# Designing a minibinder against a Holospora tRNA adenosine deaminase

The target is the tRNA-specific adenosine deaminase from Holospora, or possibly one domain of it, an enzyme of the family that converts adenosine to inosine in tRNA. The site comprises its N-terminal helix, a strand near its C-terminus and the neighbouring loops.

Target sequence: MFSEAHKFMDRALVLAEKAKTMGEVPVGAVLVYEDRILFENHNRMRQYALPWAHAELLVLKAAHRLLKTYYLLECSLYVTLEPCSMCASALALSRLKTVCFGAYDPKHGGIEHGARVFDEKSHFYKPKILLAGVRAHACEKLLKTFFSCKRE

Starting binder, 80 residues: DEEEEELLEALKSMNKEALERFFARFFGFPRSDDGGETVKLTLRFGDKSVTLEASNDEDENEKNFKKFIEDLEKIKKEQQ

At the start, the binder's first strand pairs with target Lys128, Leu130 and Ala132. Its second helix covers target Phe2, and the loop between that helix and strand approaches target Tyr104 and His137.

All structures and outcomes here come from computation, and none has been checked by experiment. Each step modifies the best design so far and is compared with it. Substitutions always refer to the binder.

## The loop and the pairing strand

Q: What does D34M+E37I+L43F do, with two substitutions in the loop and one in the first strand?

A: The modelled interface deteriorates, and the starting design stays. Originally, binder Asp34 grazes target His137, Glu37 lies against target Ala136 and hydrogen-bonds to the His137 backbone, and Leu43 meets target Ile129. The variant cannot be placed reliably, so its contacts are unknown. Making an acidic loop greasier or enlarging a strand residue could each be responsible.

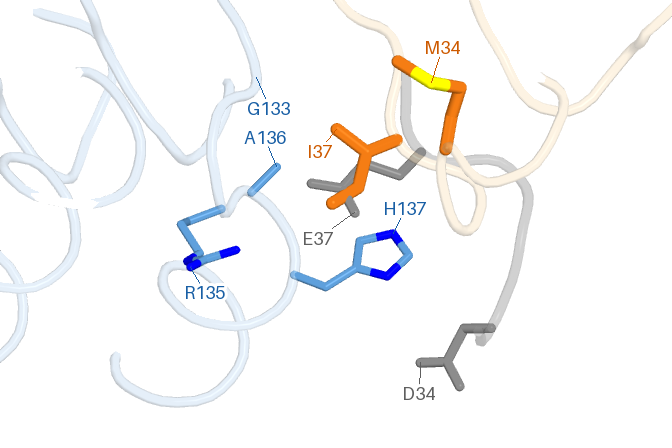
E37I and D34M near target Arg135, Ala136 and His137, with the variant laid onto the earlier pose, old side chains gray, new ones orange and target residues blue. Only one of the repeated predictions is pictured each time, with dashes for its possible hydrogen bonds; some don't hold up in repeat predictions, and the text doesn't count them.

Q: How does R44T+Q79L, in the first strand and third helix, fare?

A: It is predicted to improve binding and becomes the best design so far. Binder Arg44 lay against target Lys126 and Lys128. Thr44 gives up those contacts but keeps the backbone hydrogen bond to Lys128, while binder Thr42 gains contact with target Leu130. Threonine suits strands, and removing a positive charge beside lysines plausibly helps. Position 79 makes no lasting target contact, though its contribution cannot be excluded.

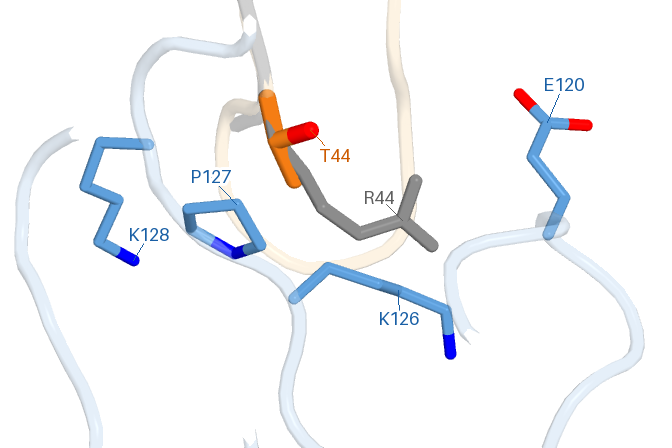
R44T beside target Glu120, Lys126, Pro127 and Lys128.

Q: What follows from T38L+L41Y+T44D, along the loop and first strand?

A: Predicted binding is impaired, and the set is dropped. Beforehand, the backbones of binder Thr38 and Thr44 bond to target Tyr104 and Lys128, respectively, and binder Leu41 nestles against target Phe2 and Leu131. No dependable placement emerges for the variant. Tyrosine may crowd that hydrophobic patch, and aspartate is a poor strand former, but neither effect is isolated.

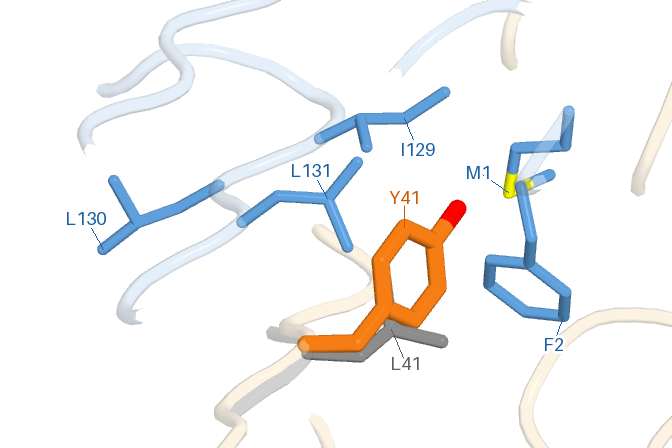
L41Y near target Phe2, Ile129 and Leu131, with the variant laid onto the earlier pose.

Q: What happens with R25K+D33Q+T38P, in the second helix and loop?

A: The modelled interface improves, and all three are carried forward. Binder Lys25 touches target Phe2 as arginine did, and Gln33, like aspartate, has no steady partner. Pro38 preserves the backbone bond to target Tyr104. Binder Glu37 moves from target Ala136 to Tyr104, and binder Phe29 adds contact with target Ala5. Proline may help by stiffening the loop in a suitable shape.

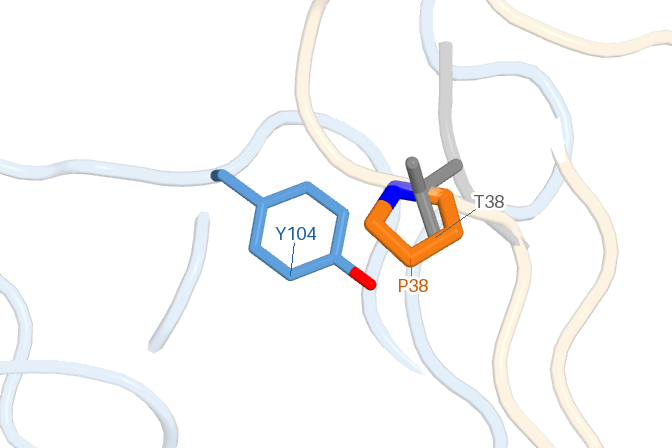
T38P beside target Tyr104.

## The helices at the target's N-terminus

Q: What is the effect of L7Y+K25Y+P38L, in the first two helices and the loop?

A: The modelled interface deteriorates sharply, so none is kept. Binder Leu7 had no stable target contact, Lys25 met target Phe2, and Pro38 bonded to target Tyr104. The variant has no trustworthy docking arrangement. Leu38 has now appeared in two unfavourable sets, although here the bulky tyrosines could equally be disturbing the helices.

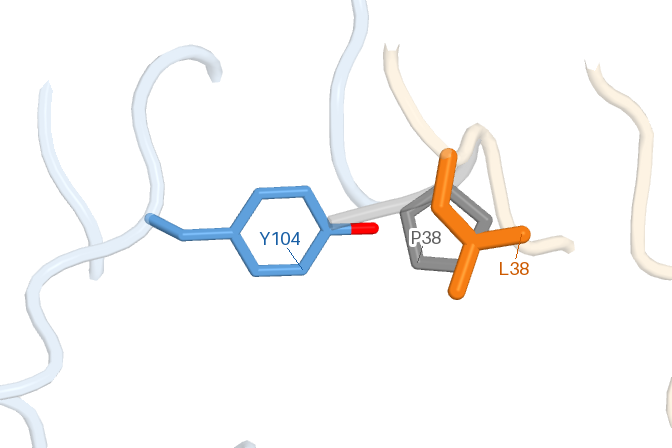
P38L beside target Tyr104.

Q: How does F26Y+S32K, both in the second helix, compare?

A: Predicted binding is essentially unchanged, and the best design so far stands. Binder Tyr26 keeps phenylalanine's contact with target Phe2, reaches target Ser3 and Glu4, and forms backbone bonds with target Ala5 and His6. Lys32 loses serine's faint contact with target His137. As the binder repositions, its Leu7, Phe22 and Phe27 replace Phe23 and Lys25 on Phe2. Gains and losses appear to cancel.

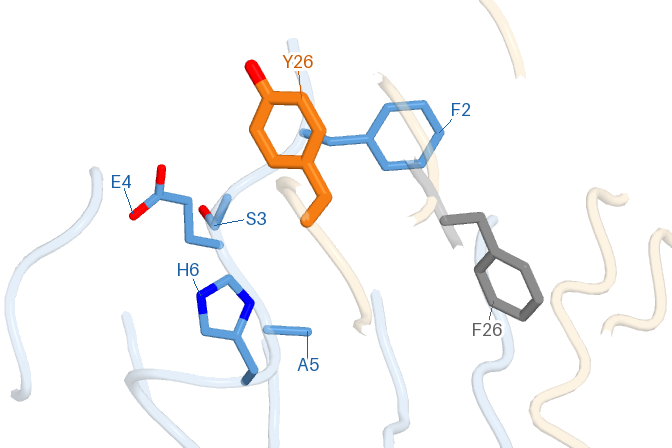
F26Y near target Phe2, Ala5 and His6, with the old binder laid onto the new pose.

Q: What about E3V+F26S, one in each of the first two helices?

A: This pair is predicted to impair binding and is discarded. Val3 removes an unfavourable approach to target Glu74, but also the salt bridge from binder Glu3 to target Lys97. Ser26 still touches target Phe2, yet the binder moves and its Phe23 and Lys25 lose that ring. Serine probably offers too little surface where phenylalanine or tyrosine serves, although the lost salt bridge may also matter.

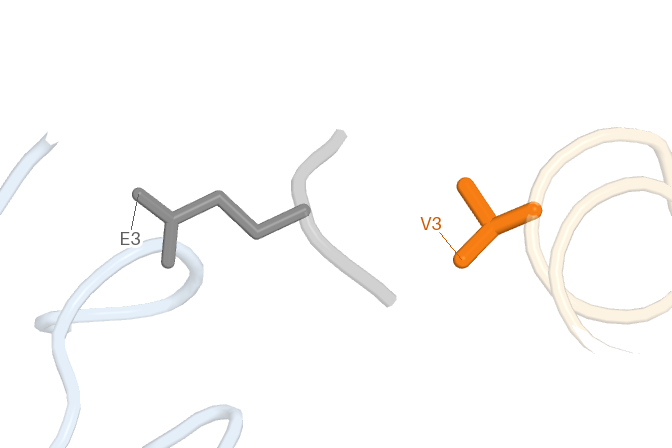
E3V, with the old binder laid onto the new pose and no target residue close enough to draw.

Q: What comes of E4A+F29L+L41D, spanning two helices and the first strand?

A: Predicted binding is severely impaired, and the set is rejected. Binder Ala4 loses glutamate's contact with target Lys128, and Leu29 loses phenylalanine's hold on target Phe2, Ala5, His6 and Val134. The binder docks differently, with Asp41 forming a salt bridge to target Lys68. A charge is probably ill suited to the place where Leu41 met target Phe2 and Leu131.

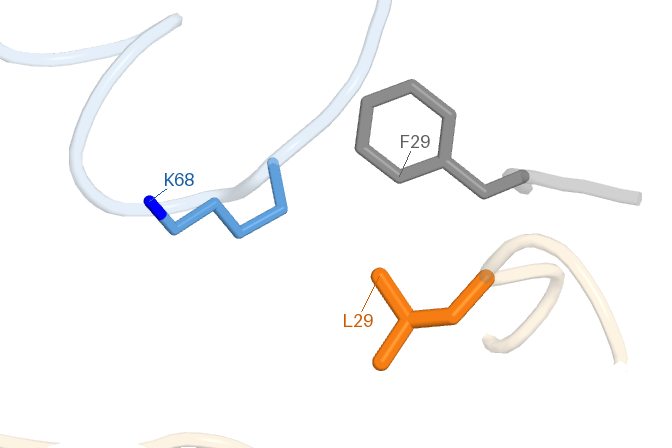
F29L and target Lys68, with the old binder laid onto the new pose.

## The strand and its flanks

Q: How does the first strand respond to V39Y+T42E?

A: The modelled interface deteriorates, and both are set aside. Binder Val39 only skimmed target Ala132 and Gly133, whereas Tyr39 contacts Gly133 and Val134 and hydrogen-bonds to target His6. Glu42 keeps the backbone bond to target Leu130, trading threonine's packing there for a salt bridge to target Lys126. However, the binder shifts, and its Lys25 and Phe29 leave target Phe2. The new polar contacts seem not to repay the lost packing.

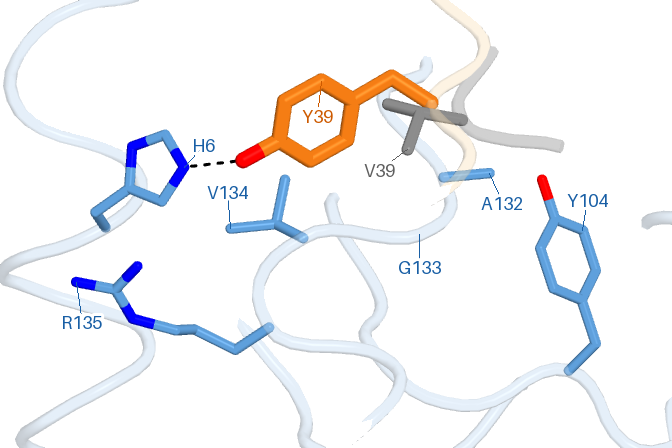
V39Y among target His6, Tyr104, Gly133 and Val134.

Q: What does E5D+F45L+K48R bring to the first helix and both strands?

A: Binding is predicted to improve, making this the best design so far. Binder Asp5 forms a salt bridge with target Lys128 that Glu5 did not, while binder Glu4 loses its contact there. Binder Thr44 adds a hydrogen bond to the backbone of target Pro127. Position 45 stays off the target, and Arg48 only brushes target Glu120, as lysine did. The salt bridge is a plausible contributor.

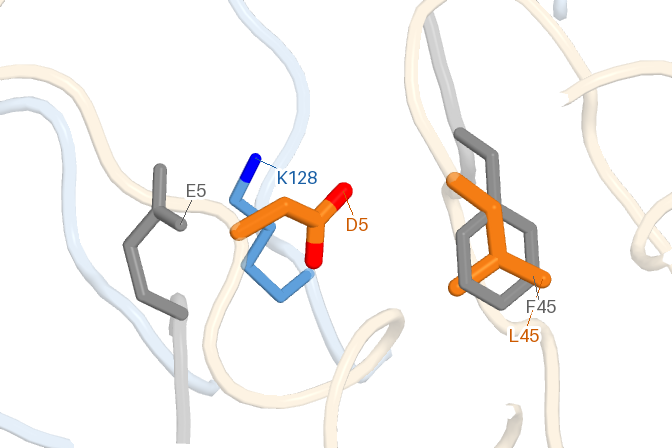
E5D and F45L with target Lys128, the old binder laid onto the new pose.

Q: What results from E37I+L41M+T42R+L43Q, in the loop and first strand?

A: The modelled interface deteriorates greatly, and nothing is retained. Binder Ile37 adds target Ala136 and His137 to glutamate's contact with Tyr104. Arg42 keeps threonine's contacts with target Leu130 and bonds to the backbone of target Phe118, while Gln43 bonds to that of target Lys128. Met41 holds target Leu131 but loses Phe2. These contacts hardly explain so large a decline, though replacing hydrophobic Leu43 with glutamine might unsettle the binder's fold.

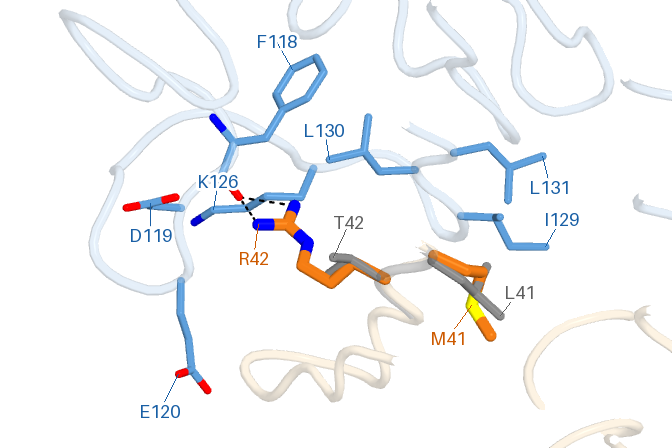
T42R and L41M near target Phe118, Leu130 and Leu131.

Q: Where does D1S+N15D+D47G+E70A, in loops and the third helix, lead?

A: The modelled interface improves, and all four are adopted. Binder positions 1, 15 and 70 have no persistent target contact before or after, and Gly47 barely reaches target Glu120, like Asp47. Elsewhere, binder Leu7 gains target Ile129 and the Ser49 backbone bonds to Glu120, while Thr44 loses its bond to target Pro127. Glycine may ease the turn and relieve repulsion from Glu120.

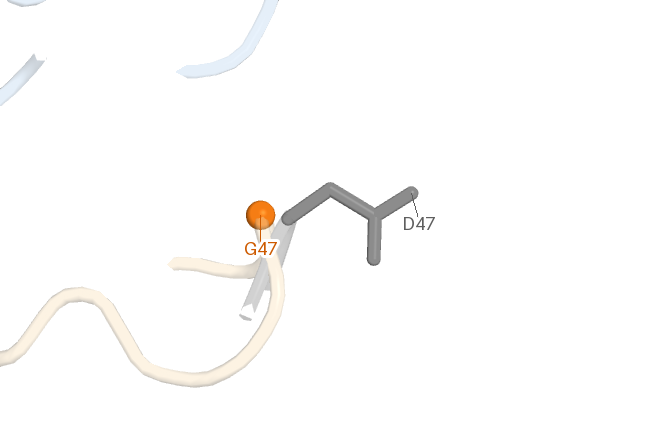
D47G, with no target residue close enough to draw.

## The loop and the supporting framework

Q: What does D34P+A54M+K76R do in the loop, second strand and third helix?

A: It is predicted to impair binding and is not kept. None of these positions holds a steady target contact in either design. Nevertheless, the binder moves, separating its Leu7, Phe22 and Lys25 from target Ile129, Met1 and Phe2, respectively. The effect seems indirect, and the contacts do not identify its source.

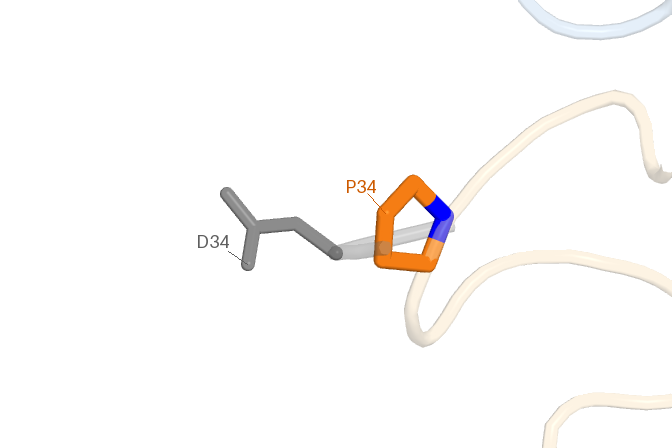
D34P, with no target residue near enough to be shown.

Q: How does F29L+E37R+V39I, in and around the loop, turn out?

A: The modelled interface holds about level, so the best design so far remains. Binder Leu29 keeps target Phe2 but loses Ala5 and His6. Arg37 loosens glutamate's contact with target Tyr104, and Ile39, like valine, only skims the target. Binder Phe26 gains target Leu131 as Lys25 leaves Phe2. Leucine is tolerated at 29 here, suggesting that it was not the sole cause of the earlier sharp decline.

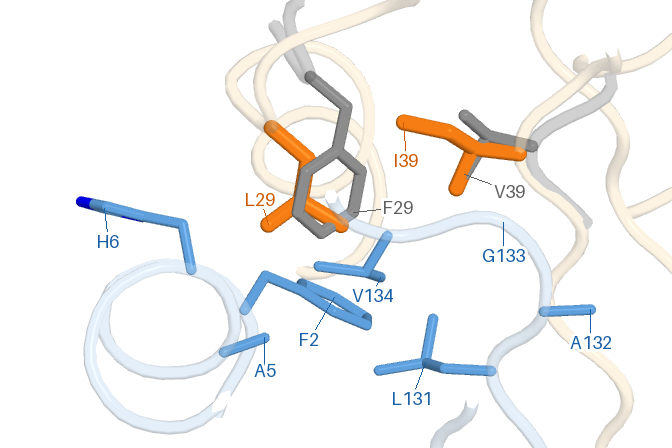
F29L and V39I near target Phe2, His6, Gly133 and Val134.

Q: What happens under F23W+V39Q+G47H, in the second helix, first strand and following turn?

A: Predicted binding is impaired, and the set is abandoned. Binder Trp23 loses phenylalanine's contact with target Phe2. Gln39 presses closer to target Gly133 than valine did, and His47 stays marginal to target Glu120. The binder slides, its Leu7 moving from target Ile129 to Met1 and Phe2. As with Tyr39, closer contact at 39 accompanies displacement, hinting that space is limited.

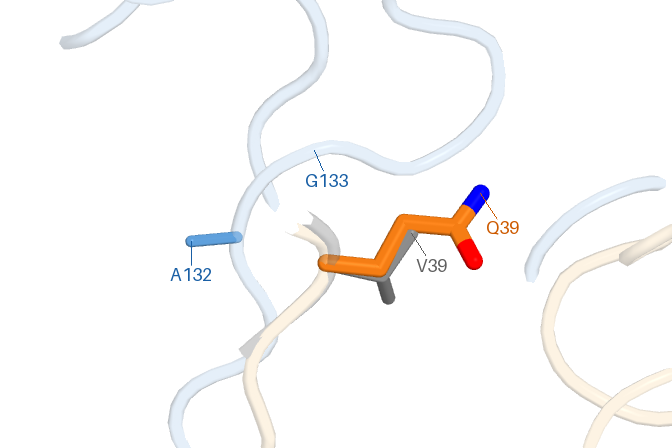
V39Q beside target Ala132 and Gly133.

Q: What is the result of P30R+D34P+E37A, in the second helix and loop?

A: The modelled interface improves, and this becomes the best design so far. Binder Arg30 gives up proline's contact with target His6, Pro34 now rests on target His137, and Ala37 maintains contact with target Tyr104. Binder Phe29 loses target Ala5, but Gln33 gains hydrogen bonds to target His6 and the backbones of Gly133 and Arg135. A reshaped loop probably positions that glutamine. D34P also appeared in an unfavourable set, so its companions matter.

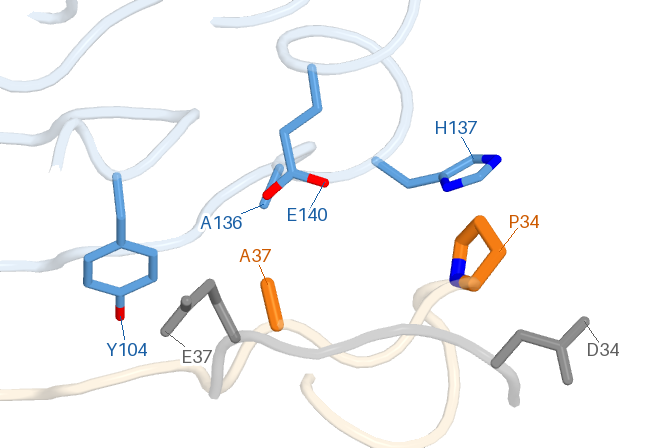
E37A and D34P near target Tyr104, Ala136 and His137.

Q: How does L11A+K12E+A24V, within the first two helices, fare?

A: It is predicted to improve binding, and the substitutions are kept. None of the three positions contacts the target steadily, before or after. Elsewhere, binder Arg48 settles against target Glu120, a complementary charge. Altered helix packing could be involved, but the contacts do not reveal how.

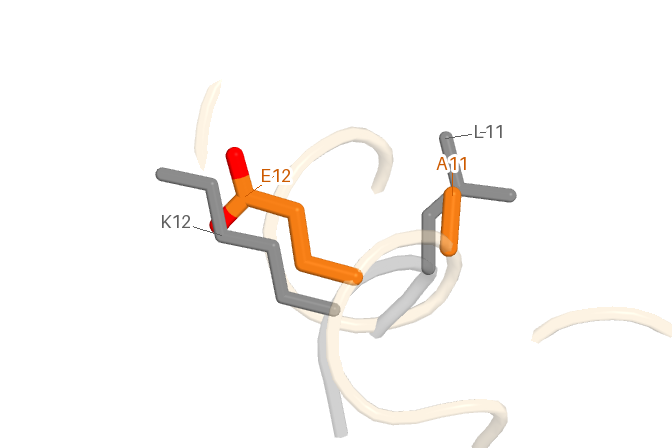
L11A and K12E, with no target residue close enough to draw.

## The assembled interface

That last design is the best overall. Its interface is modelled with confidence, and its predicted binding is greatly improved over the start.

Final sequence: SEEEDELLEAAESMDKEALERFFVKFFGFRRSQPGGAPVKLTLTLGGRSVTLEASNDEDENEKNFKKFIADLEKIKKELQ

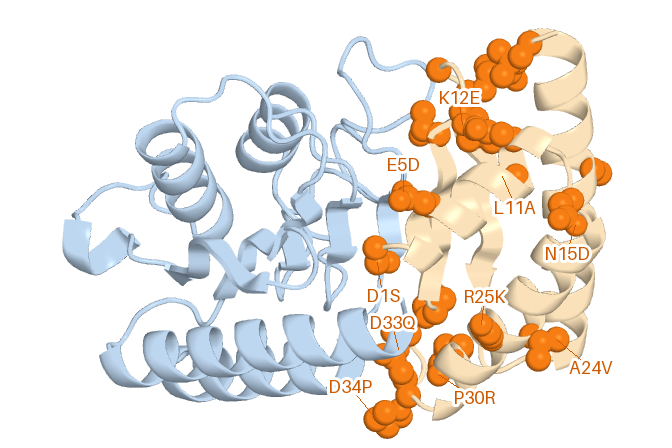
The whole final complex, with the target pale blue, the binder pale orange and side chains that differ from the start as orange spheres.

## What this target wants

The predictions favor a binder strand whose positions 40, 42 and 44 pair with the backbones of target Ala132, Leu130 and Lys128. Threonine suits 42 and 44, Lys40 complements target Glu112, and Leu41 covers target Leu131. Target Phe2 is best served by a hydrophobic cradle, here binder Phe22, Phe26 and Phe29 together with Lys25.

In the loop, the models favor Gln33 bonding to target His6, Gly133 and Arg135, Pro34 against His137, and compact Ala37 and Pro38 against Tyr104. At the flanks, binder Arg48 pairs with target Glu120, Asp5 ends up paired with target Lys97, and Leu7 and Leu8 cover target Met1 and Ile129, respectively.

The predictions disfavor sets containing serine at 26, leucine at 38, tyrosine or glutamine at 39, charged residues at 42, or replacements for Leu41 and Leu43. Because substitutions always came in groups, these are tendencies rather than individual verdicts. Extra contacts bring no predicted gain when they come at the cost of the existing packing around target Phe2.